Minibinder swaps against a polymerase beta nucleotidyltransferase domain

A helical methionine, flanked by small and branched nonpolar residues, marked the site on the target, a polymerase beta nucleotidyltransferase domain-containing protein from the Terrabacteria group. Nothing here was measured; all structures and outcomes were computed.

Target sequence: MAVERTQLDDLVGKAVRLLRERIRVDAVFLFGSQVTGETHEHSDLDIAIFSREADQLGLIGRMKLGARLQQACGDIIEPHFFPAWALEDPPRGSLAEHVIKTGRRMA

Starting binder, 65 residues: MSGEEIEIIVFREALKVYSMARKIKNRRKRKKAINMFIYVLDEGEDNPEIMLAGLKRLLEIMRQQ

Predicted starting complex, target first:
Amino acid sequence: MAVERTQLDDLVGKAVRLLRERIRVDAVFLFGSQVTGETHEHSDLDIAIFSREADQLGLIGRMKLGARLQQACGDIIEPHFFPAWALEDPPRGSLAEHVIKTGRRMA
Amino acid sequence: MSGEEIEIIVFREALKVYSMARKIKNRRKRKKAINMFIYVLDEGEDNPEIMLAGLKRLLEIMRQQ
Repeated sequence: MAVERTQLDDLVGKAVRLLRERIRVDAVFLFGSQVTGETHEHSDLDIAIFSREADQLGLIGRMKLGARLQQACGDIIEPHFFPAWALEDPPRGSLAEHVIKTGRRMA
Repeated sequence: MSGEEIEIIVFREALKVYSMARKIKNRRKRKKAINMFIYVLDEGEDNPEIMLAGLKRLLEIMRQQ
């Protein structure tokens, strides 16, 4: 499902507020098809969350927080968690680098 | 069972359950499955064996539908 830009901003804003209730949020980017404008019926809303506290959650904790975002904001949301250091020094060729270069920073 | 082995098993089961829940086409059933997934993770937060048992039970329920 494609969404208008204003609706994207509102949805991401809600997601950021929920994230900040549980972890320090260093940055949030929107990336993928919703940023490139190549949307289609099955497009996800890819959000990248950079957080110094992501590692503390562990793999299960990140999965639970992602599920909570989907519960509250809609299951079109696809969260991706990254360590905060990747903001300043993303590995070459990584998804983090792609997100920073091509994504839209929302927080 | 070692702490590393149980953690890997729990992660694999959690990923399997979550992946299946997200693919449920009926919106209401999907929301219910995601809610149950969160509940199972909460109930087993401090005990990986409790979490694993809950994940296996939820997976069984989902497969019967």

That methionine, the target's M63, lay against F11, A14, L15 and Y18 of the binder's first helix and F37 of its second. The second helix also reached the target's K64, R68, Q71 and D75. Each step altered the working design, meaning the best binder so far, and all swap positions refer to the binder.

Step 1. Applied together, R to K at position 22, N to D at 35, L to P at 41 and E to I at 45 were predicted to be highly detrimental to binding. Binder L41 had rested against target I60 and K64, loop residue E45 had paired with that lysine, and N35 had hydrogen-bonded to target Q71. No reliable pose emerged. Proline may have disrupted the second helix, though its effect was not isolated.

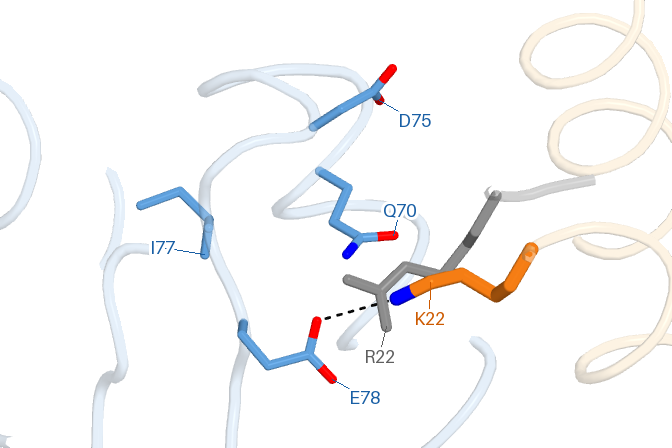
R to K at position 22, with the old side chain gray, the new one orange, and target Q70, D75 and E78 blue. Only one of the repeated predictions is pictured each time, with dashes for its possible hydrogen bonds; some don't hold up in repeat predictions, and the text doesn't count them.

Step 2. The pairing of L to V at position 15 and D to W at 42 fell far short of the working design in predicted binding. Binder L15 had touched target M63, while D42 had formed salt bridges with target K64 and R68. The variant could not be placed confidently; losing the acid that faced those basic residues was one plausible cause.

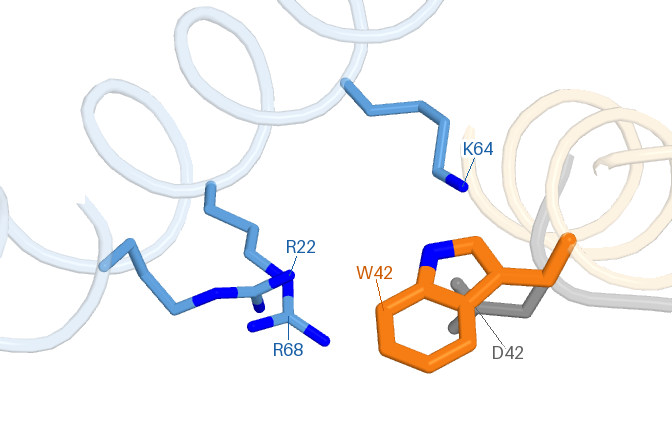
D to W at position 42, with the target's own R22, K64 and R68.

Step 3. With L to F at position 41, the binder's hold was expected to loosen sharply. The leucine had fitted against target I60 and K64, whereas the phenylalanine variant found no dependable pose. This lone swap suggested that the space suited leucine better than a larger, rigid ring.

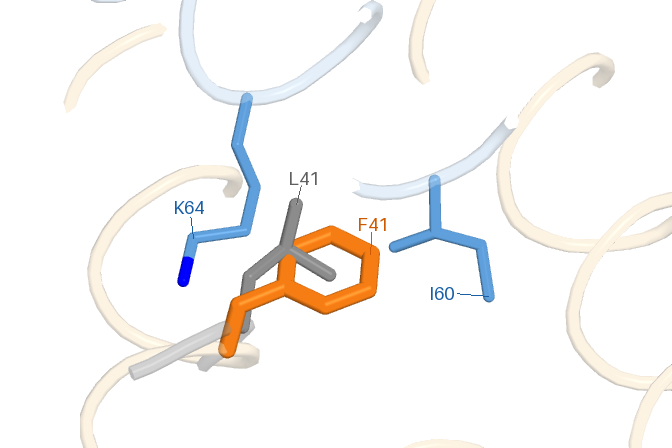
L to F at position 41, beside target I60 and K64.

Step 4. Engineered into the working design, F to L at position 11, Y to F at 18, R to N at 22 and E to D at 45 loosened modelled binding. Binder L11 no longer reached target M63, F18 lacked the hydroxyl that had bonded to target Q70, and the shorter D45 lost the salt bridge to target K64. New contacts, including a hydrogen bond from binder N22 to Q70, apparently did not compensate.

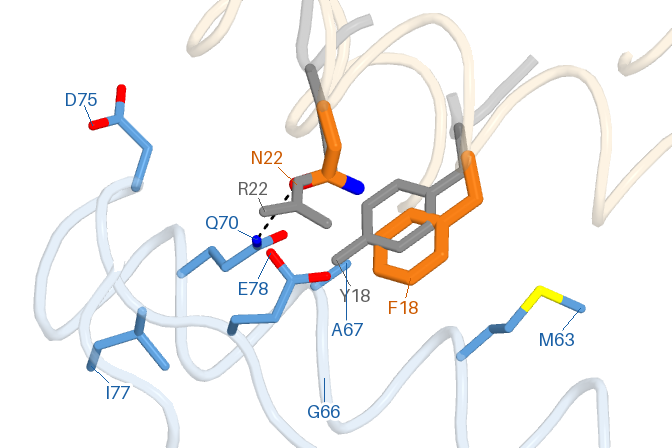
Y to F at position 18 and R to N at 22, with target M63, A67 and Q70.

Step 5. Swapping L to F at position 15, Y to F at 18, I to T at 34 and N to D at 35 rendered the binder less potent in the prediction. Binder L15 and Y18 had covered target M63, and Y18 and N35 had hydrogen-bonded to target Q70 and Q71, respectively. The new arrangement was too uncertain to show which change mattered.

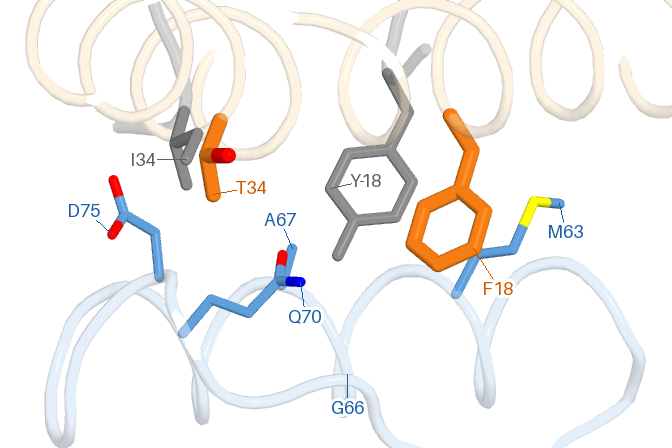
Y to F at position 18 and I to T at 34, with target M63, A67, Q70 and D75.

Step 6. Applied alone, F to E at position 11 was predicted to be highly beneficial for binding. Glutamate kept the contacts with target L59 and I60, presumably through its methylene groups, but gave up M63. Binder L15 gained target L59, and R30 stopped packing against target D75 while keeping its salt bridge. These shifts did not readily explain so large a gain. The variant became the working design.

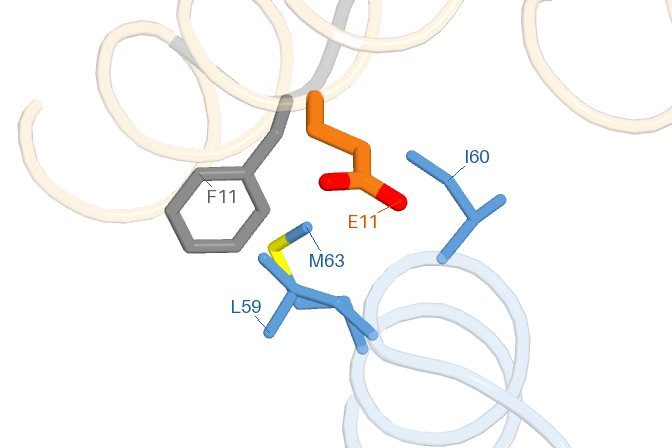
F to E at position 11, beside target L59, I60 and M63.

Step 7. The combination of R to Y at position 22 and D to Q at 42 greatly underperformed the working design in computed binding. In that design, binder R22 lay against target Q70, hydrogen-bonded to the D75 backbone and paired with E78. Both swaps removed charges engaged in salt bridges, which may explain why no credible pose was found.

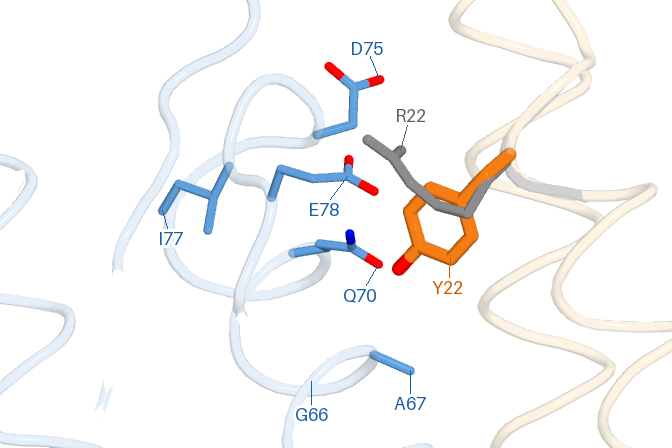
R to Y at position 22, overlaid on the earlier design's pose, with target Q70, D75 and E78.

Step 8. With R to Y at position 22 and I to D at 38, the binder's grip was expected to slacken greatly. Binder I38 had nestled against target A67, R68 and Q71. The pose was unresolved, but partly burying a carboxylate there could have been costly, as could losing the arginine's pairing with target E78.

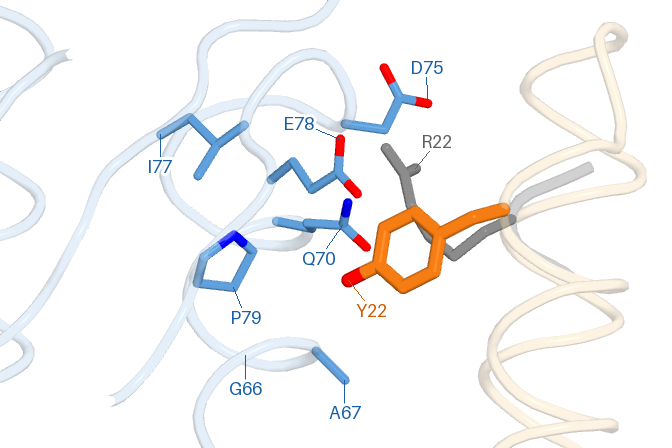
R to Y at position 22, with target Q70, D75, E78 and P79.

Step 9. Built into the working design, E to F at position 11, Y to S at 18, R to T at 22 and I to F at 38 severely weakened predicted binding. No trustworthy complex resulted. The set undid the favorable swap of step 6, and serine probably could not replace the ring that had covered target M63 and A67.

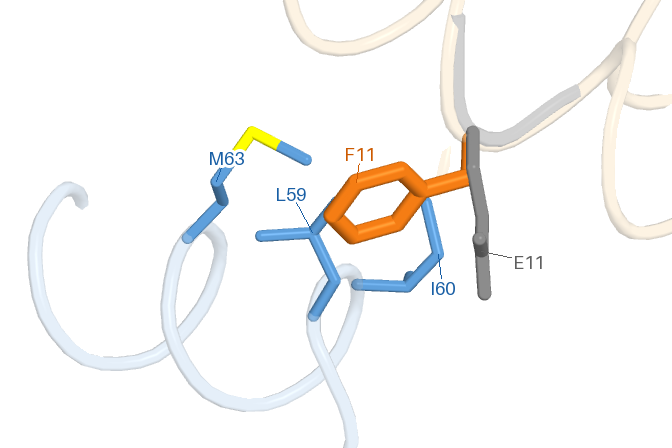
E to F at position 11, overlaid on the earlier design's pose, with target L59, I60 and M63.

Step 10. Swapping F to Y at position 37 and E to F at 45 left the binder far less potent as modelled. Binder Y37 kept target M63 but lost A67, and Y18 also left A67, engaging target E78. Position 45 only grazed target K64 before and after. The added hydroxyl may have fitted this nonpolar patch poorly, though neither swap was tested alone.

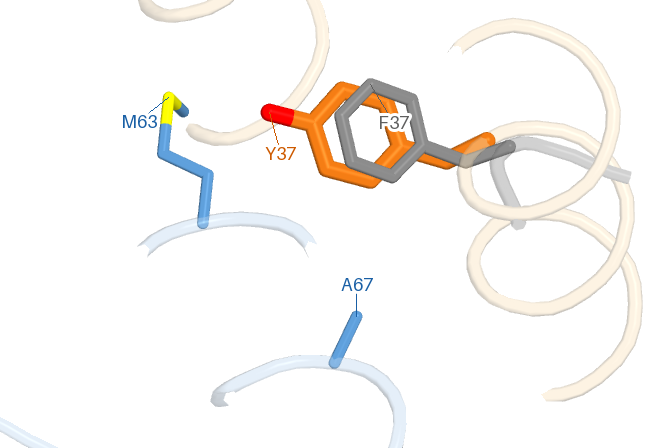
F to Y at position 37, beside target M63 and A67.

Step 11. On its own, L to R at position 15 was predicted to be detrimental to binding. Arginine met target L59 and M63 just as leucine had, so the partners offered no explanation. A charged group was perhaps unwelcome beside those hydrophobic side chains.

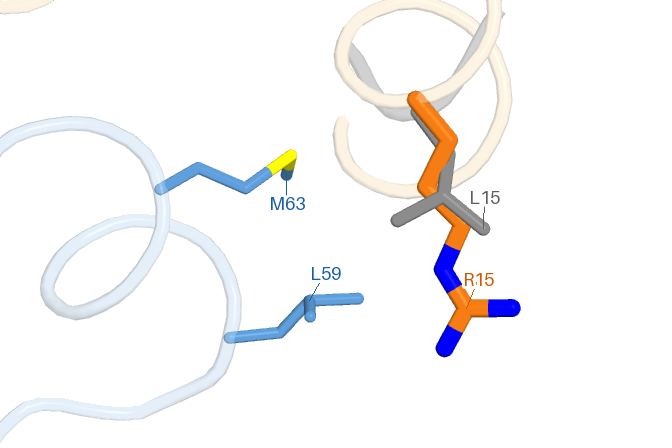
L to R at position 15, beside target L59 and M63.

Step 12. The set of E to V at position 11, R to E at 22, R to S at 30 and F to Y at 37 trailed the working design badly in predicted binding. Binder R22 and R30 had formed salt bridges with target E78 and D75, respectively. The variant's placement was uncertain, but removing both arginines and adding an acid plausibly clashed with this acidic edge.

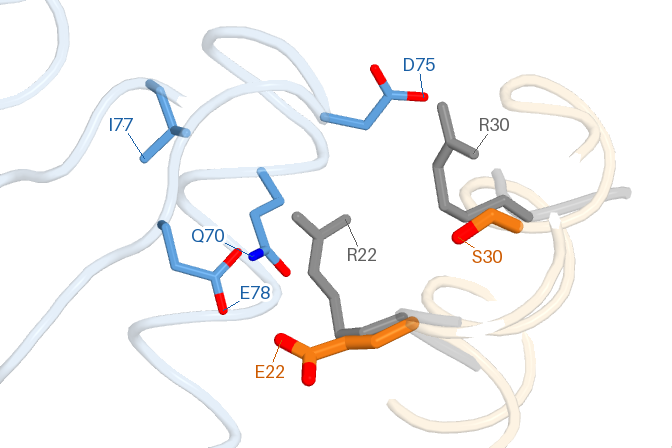
R to E at position 22 and R to S at 30, overlaid on the earlier design's pose, with target Q70, D75 and E78.

Step 13. With L to I at position 15, Y to H at 18, R to L at 22 and Y to D at 39, the binder's hold was expected to tighten. Binder I15 retained target L59 and M63, and H18 kept M63 and the hydrogen bond to Q70, though not A67. Binder L22 gave up the arginine's polar bonds, while position 39 stayed off the interface. Binder R30 and I34 settled against target D75, possibly offsetting the losses. No single swap could be credited, and all four were carried forward.

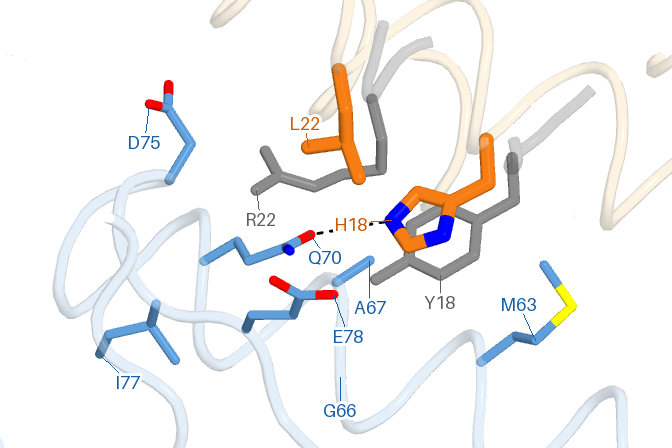
Y to H at position 18 and R to L at 22, with target M63, Q70, D75 and E78.

Step 14. Introduced into the working design, E to F at position 11 and R to N at 30 greatly loosened modelled binding. Binder F11 regained target M63, but F37 lost it. Binder N30 only brushed target D75, without a salt bridge, and I34 lost that residue too. Either swap could have contributed.

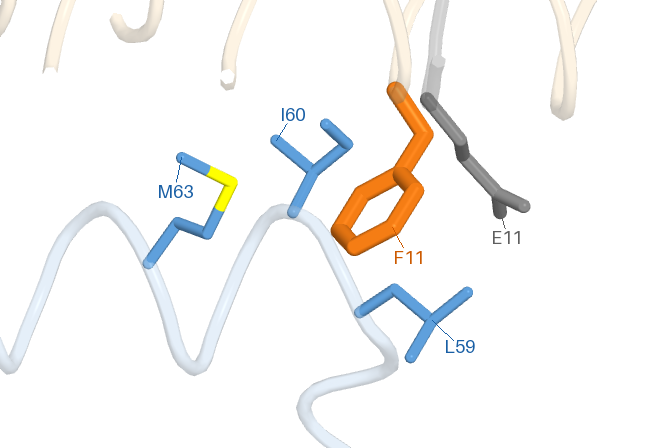
E to F at position 11, beside target L59, I60 and M63.

Step 15. Swapping N to T at position 35 and M to V at 62 rendered the binder more potent in the prediction. Threonine preserved the hydrogen bond to target Q71, and binder I34 regained target A67. Position 62, on the third helix, had no lasting target contact in either form. Closer seating of the second helix may have helped, and both swaps joined the working design.

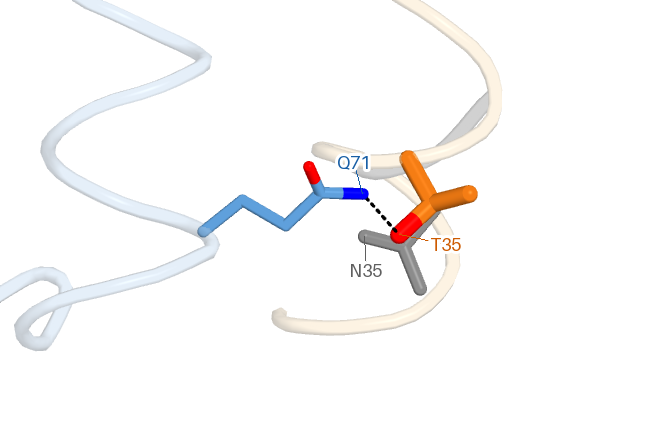
N to T at position 35, beside target Q71.

Step 16. Applied to this binder, R to Y at position 30 was predicted to be highly detrimental to binding. Tyrosine still lay against target D75 but could not form the salt bridge, and binder I34 lost its contact there. This isolated swap suggested that packing could not substitute for the positive charge.

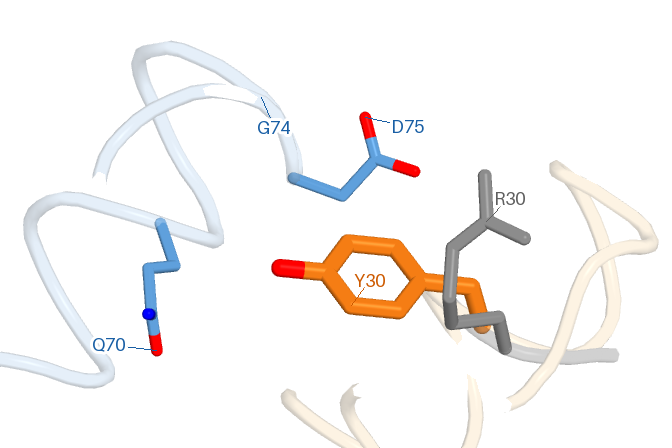
R to Y at position 30, with target Q70, G74 and D75.

The best design overall came from step 15 and was predicted to bind far better than the start. It carried E11, I15, H18, L22, T35, D39 and V62.

Final binder: MSGEEIEIIVEREAIKVHSMALKIKNRRKRKKAITMFIDVLDEGEDNPEIMLAGLKRLLEIVRQQ

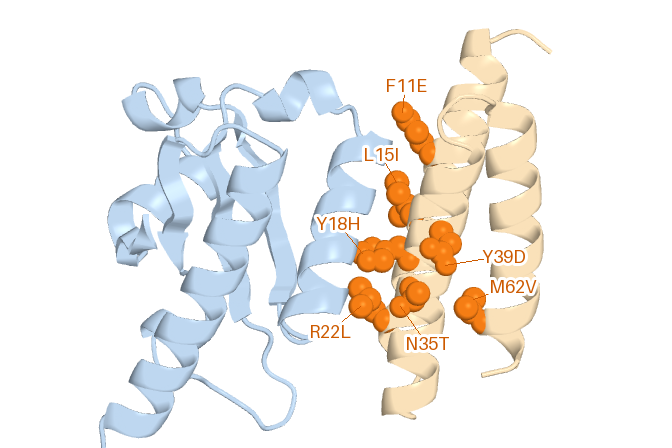
The final complex, with the target pale blue, the binder pale orange and side chains that differ from the start as orange spheres.

The predictions favored a binder that covered target L59, I60, M63 and A67 with nonpolar side chains, here V10, A14, I15, I34, F37, I38, L41 and M51. Around them, they favored complementary charges: binder R30 facing target D75, D42 facing target K64 and R68, and E45 near K64. Binder H18 and T35 supplied hydrogen bonds to target Q70 and Q71. Glutamate was strongly preferred to phenylalanine at binder position 11, for unclear reasons, while arginine at 22 was dispensable in one combination.

The clearest things to avoid, judging by predictions for single swaps, were phenylalanine at binder position 41, arginine at 15 and tyrosine at 30. Combined swaps argued more tentatively against tyrosine at 37, aspartate or phenylalanine at 38, proline at 41 and loss of the acid at 42.